Designing a nanobody against the chaperone NapD

The target is the chaperone NapD from Zooshikella, possibly a single domain of it: MPSCNADSLPHFSSIIIYCLPDKNKQVIPALQSQAGTEVYSTDGKGKIIALLESPDYSSLMSSLKTFSHLPFVISCQLVFHYAADNEVAHEFFEKSLH

The starting nanobody, numbered sequentially along its chain: QVQLQESGGGLVQPGGSLRLSCAASGFTPNIFEDRWYRQAPGEEREFVAFILIRSGRTNYADSVKGRFTISRDNGKNTLYLQMNSLKPEDTAVYFCVAFDVLSPPSWGQGTQVTVSS

Backbone model:
């Protein structure tokens, strides 16, 4: 990957991850280990709100696929997607656990 | 719902400095990022800078890097833009924007900055 000395702006996405309620504590570190992922809040009962910083839309979609395949995750939903140089509020879509 | 109020704009000579403020009121627990944008007459809106609320990490447009500093006082829910070495091309209406993880972004009404001899 080339160095990021260029001032390209990252994408920021808010994501709701639903997981098995009794596995909430186990899912959080798995999410936090993913590049660009910050766990923002959780109800402690299977709803986790995460912020994902990604370099482009393709990386965002790859991360959503990864999240949906984590153990104990039921689904993940994109809530908002902001490309920094093009301010676009993106309606959420659902991804189900496979 | 958050409301944003910019202040600190004005007329300044080239090479001068201004400090813009953006006060947030209302409930703001899920805001993750504040930004400054600017818009000159007849131009599209242009990104100036952002700051991430939790980490404090910042990013700047190339045109302002080294001259402008974004900062935030989390205790006062106030965003700042320190503008040094101002140039005529910095003339614009400056807007603050707050980005929320669960709600659409909130925009201020803007404050005019004019850099002229």
């Amino acid at each position: 990957m080339p160095s990021c000395n260029a001032d390209s702006l990252p994408h920021f996405s808010s994501i709701i991850i639903y997981c098995l309620p009794d596995k909430n504590k186990q899912v959080i570190p798995a999410l936090q280990s993913q590049a660009g992922t910050e766990v923002y809040s959780t109800d402690g009962k299977g709803k986790i709100i995460a912020l994902l910083e990604s370099p482009d839309y393709s990386s965002l979609m790859s991360s959503l696929k990864t999240f949906s395949h984590l153990p104990f995750v039921i689904s993940c939903q994109l809530v908002f997607h902001y490309a920094a140089d093009n301010e676009v509020a993106h309606e959420f879509f659902e991804k189900s656990l496979h | 719902q958050v409301q944003l109020q910019e202040s600190g704009g004005g007329l300044v000579q080239p090479g001068g400095s201004l400090r813009l403020s953006c006060a947030a009121s209302g409930f703001t627990p899920n805001i993750f990022e504040d930004r400054w944008y600017r818009q000159a007459p007849g131009e599209e809106r242009e990104f100036v800078a952002f700051i991430l609320i939790r980490s404090g990490r910042t990013n700047y447009a190339d045109s302002v890097k080294g001259r402008f500093t974004i900062s935030r006082d989390n205790g006062k829910n106030t965003l700042y833009l320190q503008m040094n070495s101002l140039k005529p091309e910095d003339t614009a209406v400056y807007f603050c924007v707050a980005f929320d993880v669960l709600s659409p972004p909130s925009w201020g009404q803007g404050t005019q900055v004019t850099v002229s001899s």

All structures and binding changes described here are computer predictions, not laboratory measurements.

1. What does E33Y do to the binder's CDR1, where E33 rests against the target's F12? Computed binding goes down, and the model cannot place the variant on the target with confidence. Tyrosine might seem a natural partner for phenylalanine, but the site may need the glutamate's slimmer shape or its charge. The starting design remains the current lead.

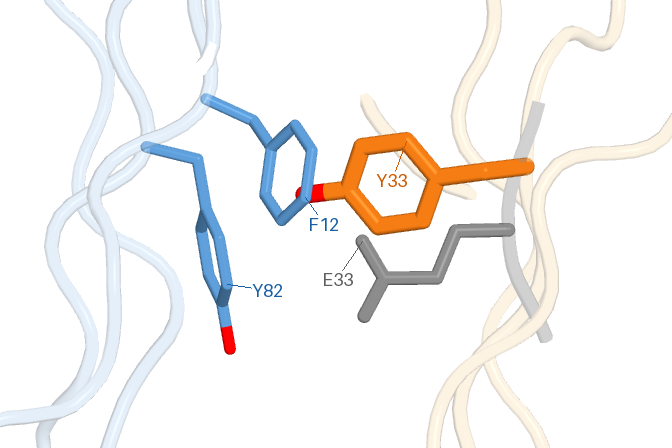
E33Y near the target's F12 and Y82, with the old side chain in gray, the new one in orange and target residues in blue. These views use one predicted model apiece and draw its polar contacts as dashes; the text goes by what most predictions agree on, which may be fewer bonds.

2. How does the binder respond to F32I + D100F? F32 in CDR1 nestles among the target's F12, Y40, L51 and Y82, while D100 in CDR3 only grazes the target's F80 and Y82. The variant comes out behind the current lead in the prediction, with no reliable binding orientation. Isoleucine probably covers less of that aromatic patch than a flat ring does, though either substitution could be responsible.

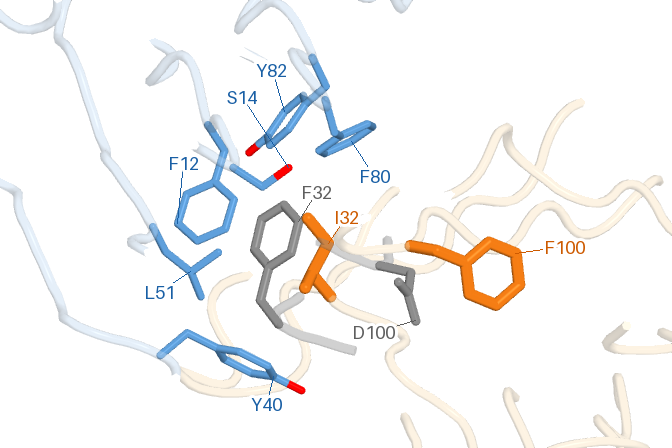
F32I + D100F with the target's F12, S14, Y40, L51, F80 and Y82.

3. What about S103R, which puts a long, positive side chain on a CDR3 position that just brushes the target's F80 and Y82? The substitution is predicted to be advantageous, and this variant becomes the current lead. The arginine makes the same faint contacts as the serine, so the contacts do not explain the gain.

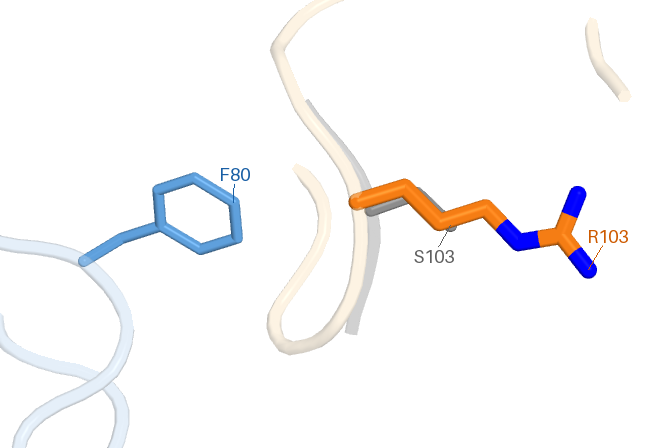
S103R beside the target's F80, with the old binder laid onto the new pose.

4. What follows from R54A + N59D in CDR2? The binder's R54 forms a salt bridge with the target's E38, hydrogen-bonds to the backbone of its Y40 and lies against that tyrosine; N59 skims the target's L9 and P10. By the model, this variant is less likely to bind. A54 has no lasting contact and D59 only grazes L9, although the binder's N30 now meets Y40. Losing the arginine's interactions is a likely cause, but this pair does not isolate it.

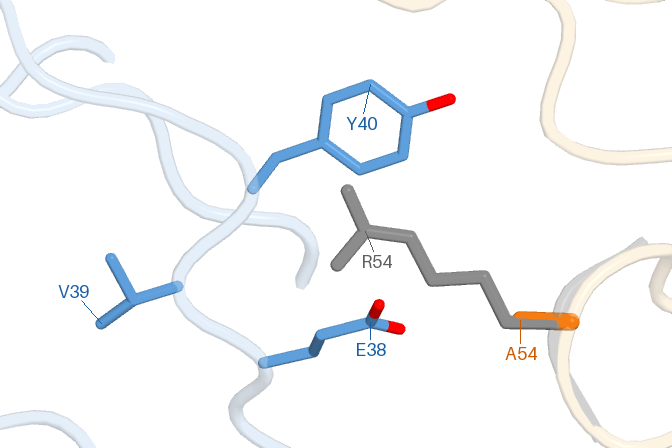
R54A with the target's E38, V39 and Y40.

5. How does CDR3 take D100I + V101Y? The binder's D100 lightly touches the target's F80 and Y82, and V101 sits against the target's S14, Y40 and I49, with a backbone hydrogen bond to S14. Computed binding drops sharply. The nanobody adopts a different pose, in which Y101 lies against the target's F12, S13, L51 and F80, the bond to S14 is gone, and I100 just reaches F80. The tyrosine may be too large for the valine's niche, or the loop may depend on the aspartate.

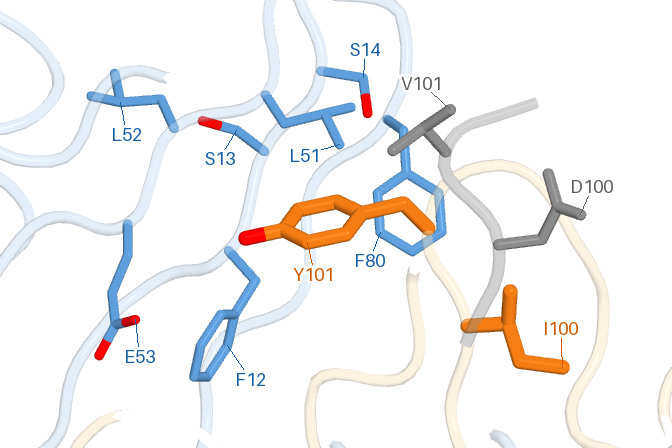
D100I + V101Y with the target's F12, S13, S14, L51, L52, E53 and F80.

6. What is the effect of I31W + E33S in CDR1? In the current lead, I31 has only a glancing contact with the target's Y40, and E33 leans on the target's F12. The pair is predicted to be severely damaging. W31 makes a backbone hydrogen bond to Y40 and the binder's N30 also reaches that tyrosine, but S33 falls away from the target and the binder's R35 no longer rests on the target's A84. Serine may be too short to stand in for glutamate, and the new contacts do not rescue the variant.

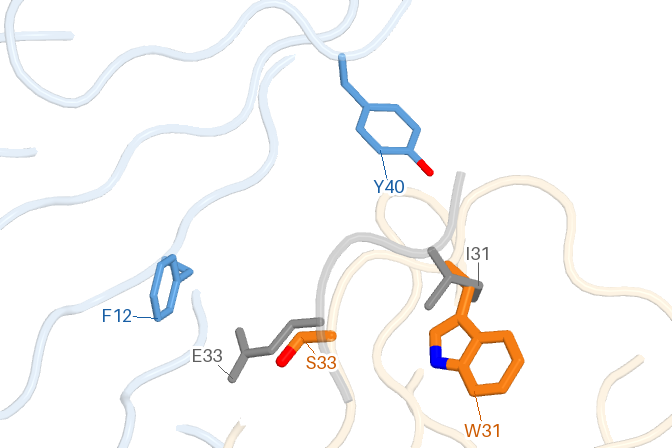
I31W + E33S with the target's F12 and Y40.

7. What happens with methionines in CDR1 and CDR3, in F32M + P104M? The binder's F32 fills the space by the target's F12, Y40, L51 and Y82, and P104 lies on the target's F80. This variant falls far behind in the prediction, and its placement is too uncertain to read contacts from. Methionine is hydrophobic but offers no ring to the surrounding aromatics, which may matter at position 32. The share of the loss due to P104M is unknown.

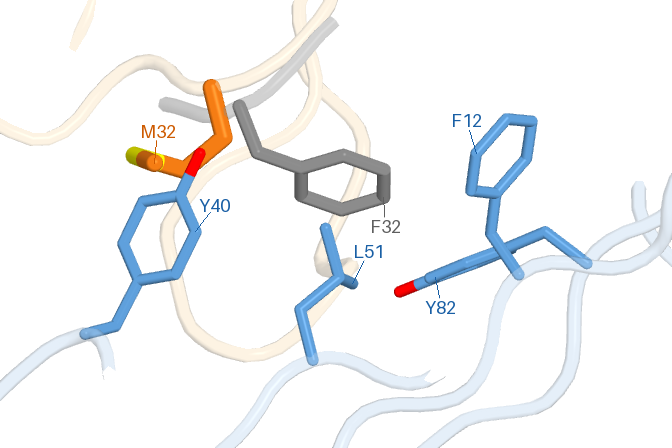
F32M with the target's F12, Y40, L51 and Y82, the variant laid onto the earlier design's pose.

8. What does E33N do by itself, replacing the binder's glutamate beside the target's F12 with a shorter, neutral side chain? Computed binding goes down steeply. N33 keeps no consistent contact with the target. Since tyrosine also lost ground here, and serine did so as part of a pair, the position seems to need glutamate's particular reach, its charge or both.

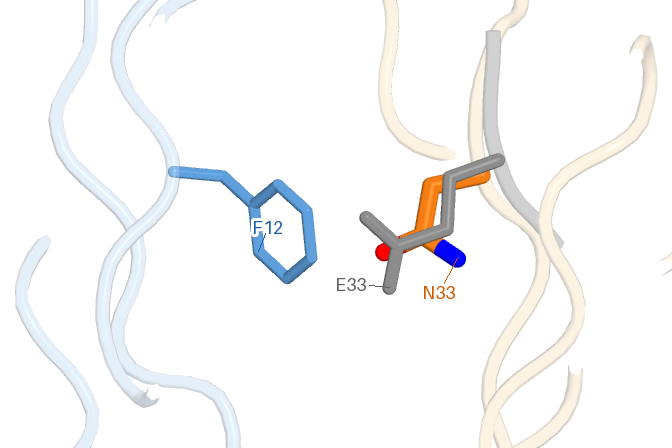
E33N beside the target's F12.

9. Where does L52K + P105H take the design? L52 in CDR2 presses against the target's F12, and P105 in CDR3 against the target's Y82. The model finds the variant much less likely to bind. K52 leaves F12, the binder's E33 loses that contact too, and H105 only grazes Y82. Both substitutions put polar groups where nonpolar side chains covered aromatic rings, a plausible reason for the loss, though their effects cannot be separated.

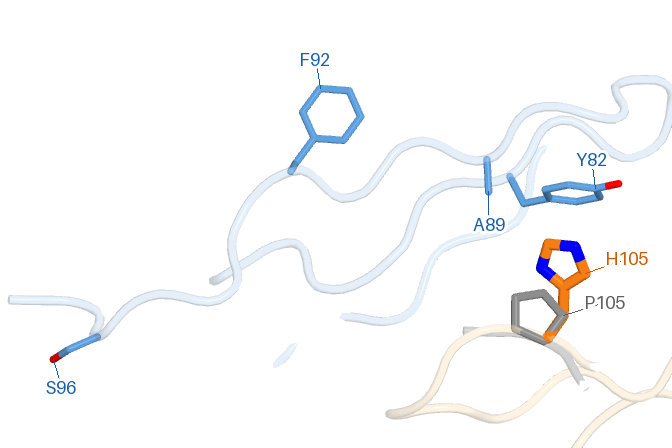
P105H with the target's Y82, A89, F92 and S96.

10. How does R54Q compare? It puts a neutral amide in place of the binder's arginine that pairs with the target's E38 and holds both the backbone and side chain of Y40. The substitution is predicted to be damaging. Q54 makes only faint contact with either residue. Glutamine can donate hydrogen bonds, but it is shorter and cannot form a salt bridge, so reach and positive charge probably both count here.

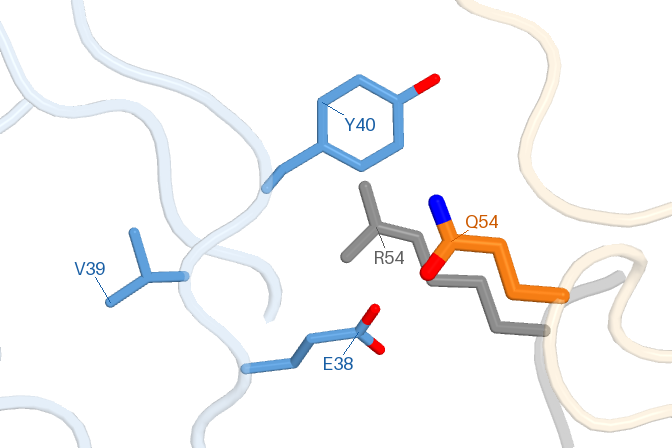
R54Q with the target's E38, V39 and Y40.

11. What comes of F32L + L102A? The binder's F32 contacts the target's F12, Y40, L51 and Y82, and L102 in CDR3 rests on the target's I49. Computed binding falls a long way, and the model finds no convincing arrangement for the complex. Both substitutions remove hydrophobic surface. Isoleucine, methionine and leucine at position 32 have now each appeared in a losing variant, which suggests that the ring matters, although each came with a second change.

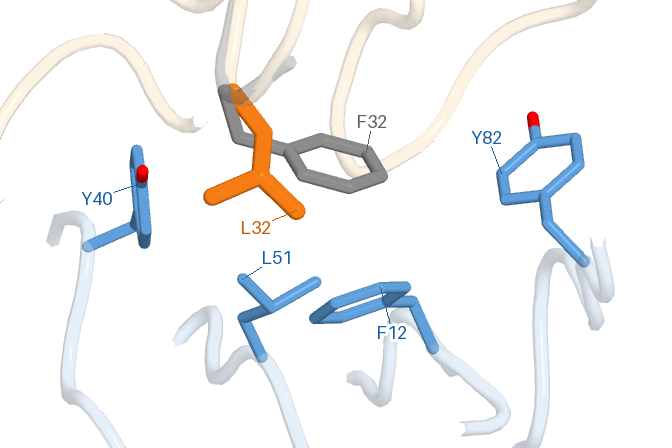
F32L with the target's F12, Y40, L51 and Y82, the variant laid onto the earlier design's pose.

12. How does CDR2 fare with R54W + N59I? The binder's R54 engages the target's E38 and Y40, while N59 sits at the fringe of the target's L9 and P10. The variant comes out far behind in the prediction, without a dependable pose. Tryptophan could in principle stack on a tyrosine, but it offers E38 no counter-charge. That may explain part of the loss, and N59I may add to it.

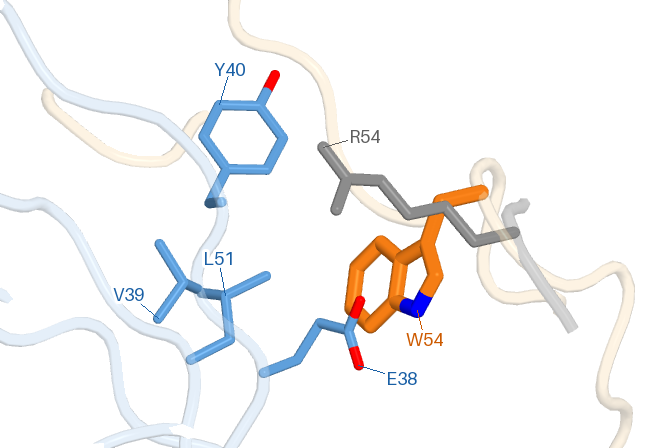
R54W with the target's E38, V39, Y40 and L51.

13. And R54S alone, which puts a small hydroxyl side chain where the binder's arginine spans the target's E38 and Y40? By the model, binding becomes less likely. S54 only brushes E38, and the binder's F32 also loses its contact with Y40. This hints that the arginine, besides pairing with E38, helps keep Y40 seated against the binder.

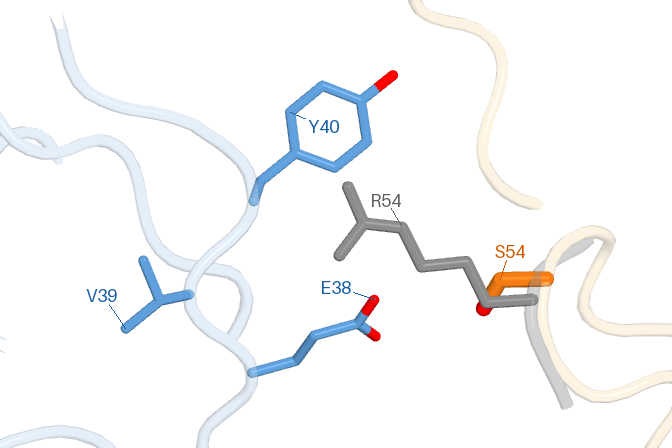
R54S with the target's E38, V39 and Y40.

14. What does L52W + R54N bring to CDR2, where L52 covers the target's F12 and R54 bonds to the target's E38 and Y40? The combination is predicted to be highly damaging, and the model is unsure where the nanobody sits. Asparagine lacks the arginine's length and charge, like the other replacements at position 54. Tryptophan may also crowd F12, which the binder's F32, E33 and F50 already surround in the current lead.

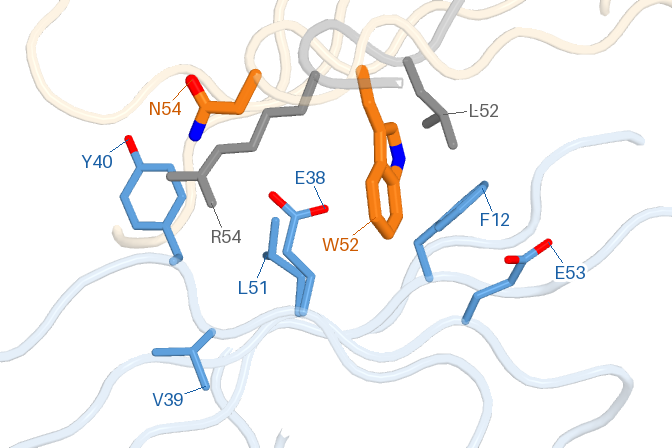
L52W + R54N with the target's F12, E38, V39, Y40, L51 and E53.

15. What happens when D100W places a large ring on the CDR3 position that lightly touches the target's F80 and Y82? Computed binding plunges, and no trustworthy pose emerges. Such light contacts do not account for so large a loss. Phenylalanine and isoleucine here also belonged to losing variants, so the aspartate may help shape the loop, or the site may have no room for a bulky hydrophobic group.

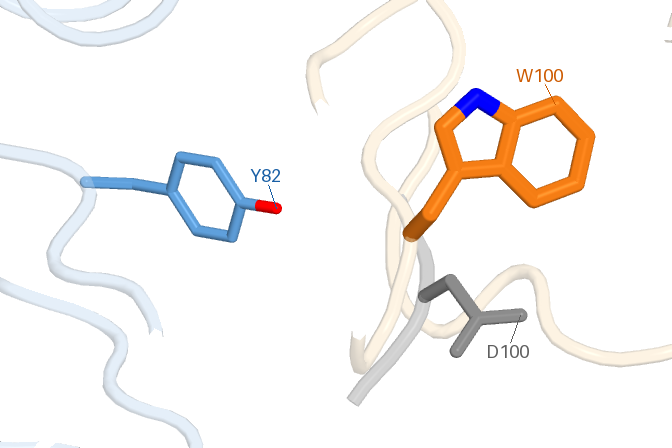
D100W beside the target's Y82.

16. What is the result of E33W + V101Q? The binder's E33 lies against the target's F12, and V101 touches the target's S14, Y40 and I49 while hydrogen-bonding to S14 through the backbone. This variant is far less likely to bind, by the model, which cannot settle on a placement. Tryptophan continues the poor showing of replacements for E33, and glutamine brings a polar amide into a largely hydrophobic niche. Either could be enough.

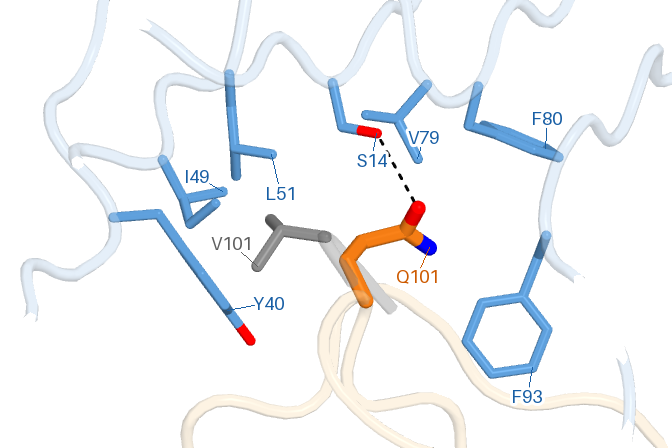
V101Q with the target's S14, Y40, I49, L51, V79, F80 and F93.

17. How about D34M + V101L? D34 in CDR1 has no regular contact with the target, while V101 in CDR3 occupies the niche by the target's S14, Y40 and I49. Computed binding goes up, and the variant becomes the current lead. L101 keeps the valine's contacts, including the backbone bond to S14, and extends to the target's L51. The binder's L102 now reaches the target's I16, and in the framework R45 meets the target's E87 while Y37 hydrogen-bonds to its backbone. Leucine probably fills the niche more fully without tyrosine's bulk or glutamine's polarity. M34 stays off the target but could contribute indirectly.

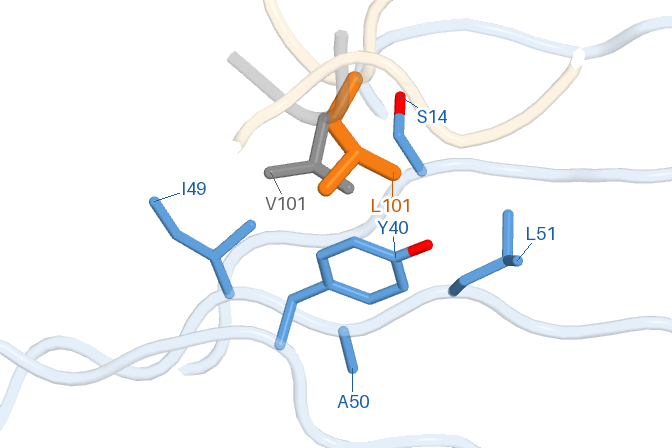
V101L with the target's S14, Y40, I49, A50 and L51.

18. What does F99L + P104G do to CDR3, where F99 rests on the target's Y82 and P104 on the target's F80? The variant comes out ahead in the prediction and takes over as the current lead. L99 still contacts Y82, while G104 only skims F80 and Y82. In the framework, Y37 leaves the target's E87 to hydrogen-bond with the backbone of D85 and lean on V88, and E44 gains a hydrogen bond to the target's N86. The binder's R35 gives up its packing against the target's A84. A smaller side chain and a more flexible loop may let this stretch of the target settle against the framework, but neither substitution can be credited alone.

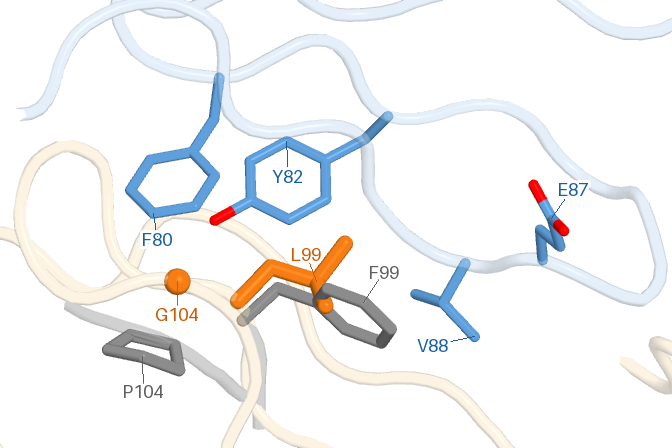
F99L + P104G with the target's F80, Y82, E87 and V88.

The best design overall is variant 18, which carries D34M + F99L + V101L + S103R + P104G. It comes out far ahead of the starting design in the prediction, with a confidently modelled interface.

Its sequence is: QVQLQESGGGLVQPGGSLRLSCAASGFTPNIFEMRWYRQAPGEEREFVAFILIRSGRTNYADSVKGRFTISRDNGKNTLYLQMNSLKPEDTAVYFCVALDLLRGPSWGQGTQVTVSS

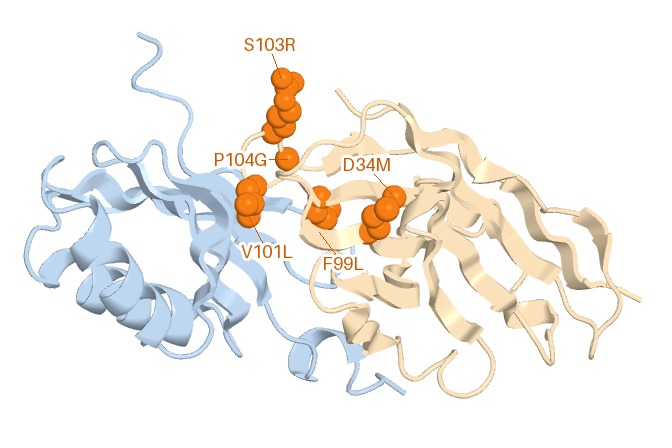
The whole final complex, with the target in pale blue, the binder in pale orange and the side chains that differ from the start as orange spheres.

The predictions favor a binder that covers the target's hydrophobic strand surface and pairs with the acids beside it. Around the target's F12, they favor keeping the binder's aromatic F32, which also reaches Y40, L51 and Y82, along with E33 and a moderately sized nonpolar side chain such as L52. Binder position 54 is best as arginine, facing the target's E38 and Y40. The binder's F50 also contacts F12, and its R57 forms a salt bridge with the target's E53, though neither was varied.

In CDR3, the model prefers a medium-sized aliphatic side chain at position 101, with leucine reaching the target's S14, Y40, I49 and L51, and L102 alongside against the target's I16 and I49. It favors keeping D100, which ends up with a backbone hydrogen bond to the target's Y82, and favors R103 for reasons the contacts leave open. L99 and G104 do well together, accompanied by contacts from the framework's Y37, E44 and W107 to the target's stretch from D85 to V88.

The changes to avoid, by these predictions, are replacing the binder's E33 or R54 and putting a bulky hydrophobic group at position 100. With less certainty, since they were tried only in pairs, the same goes for removing the ring at 32, lysine or tryptophan at 52, tyrosine or glutamine at 101, alanine at 102 and histidine at 105.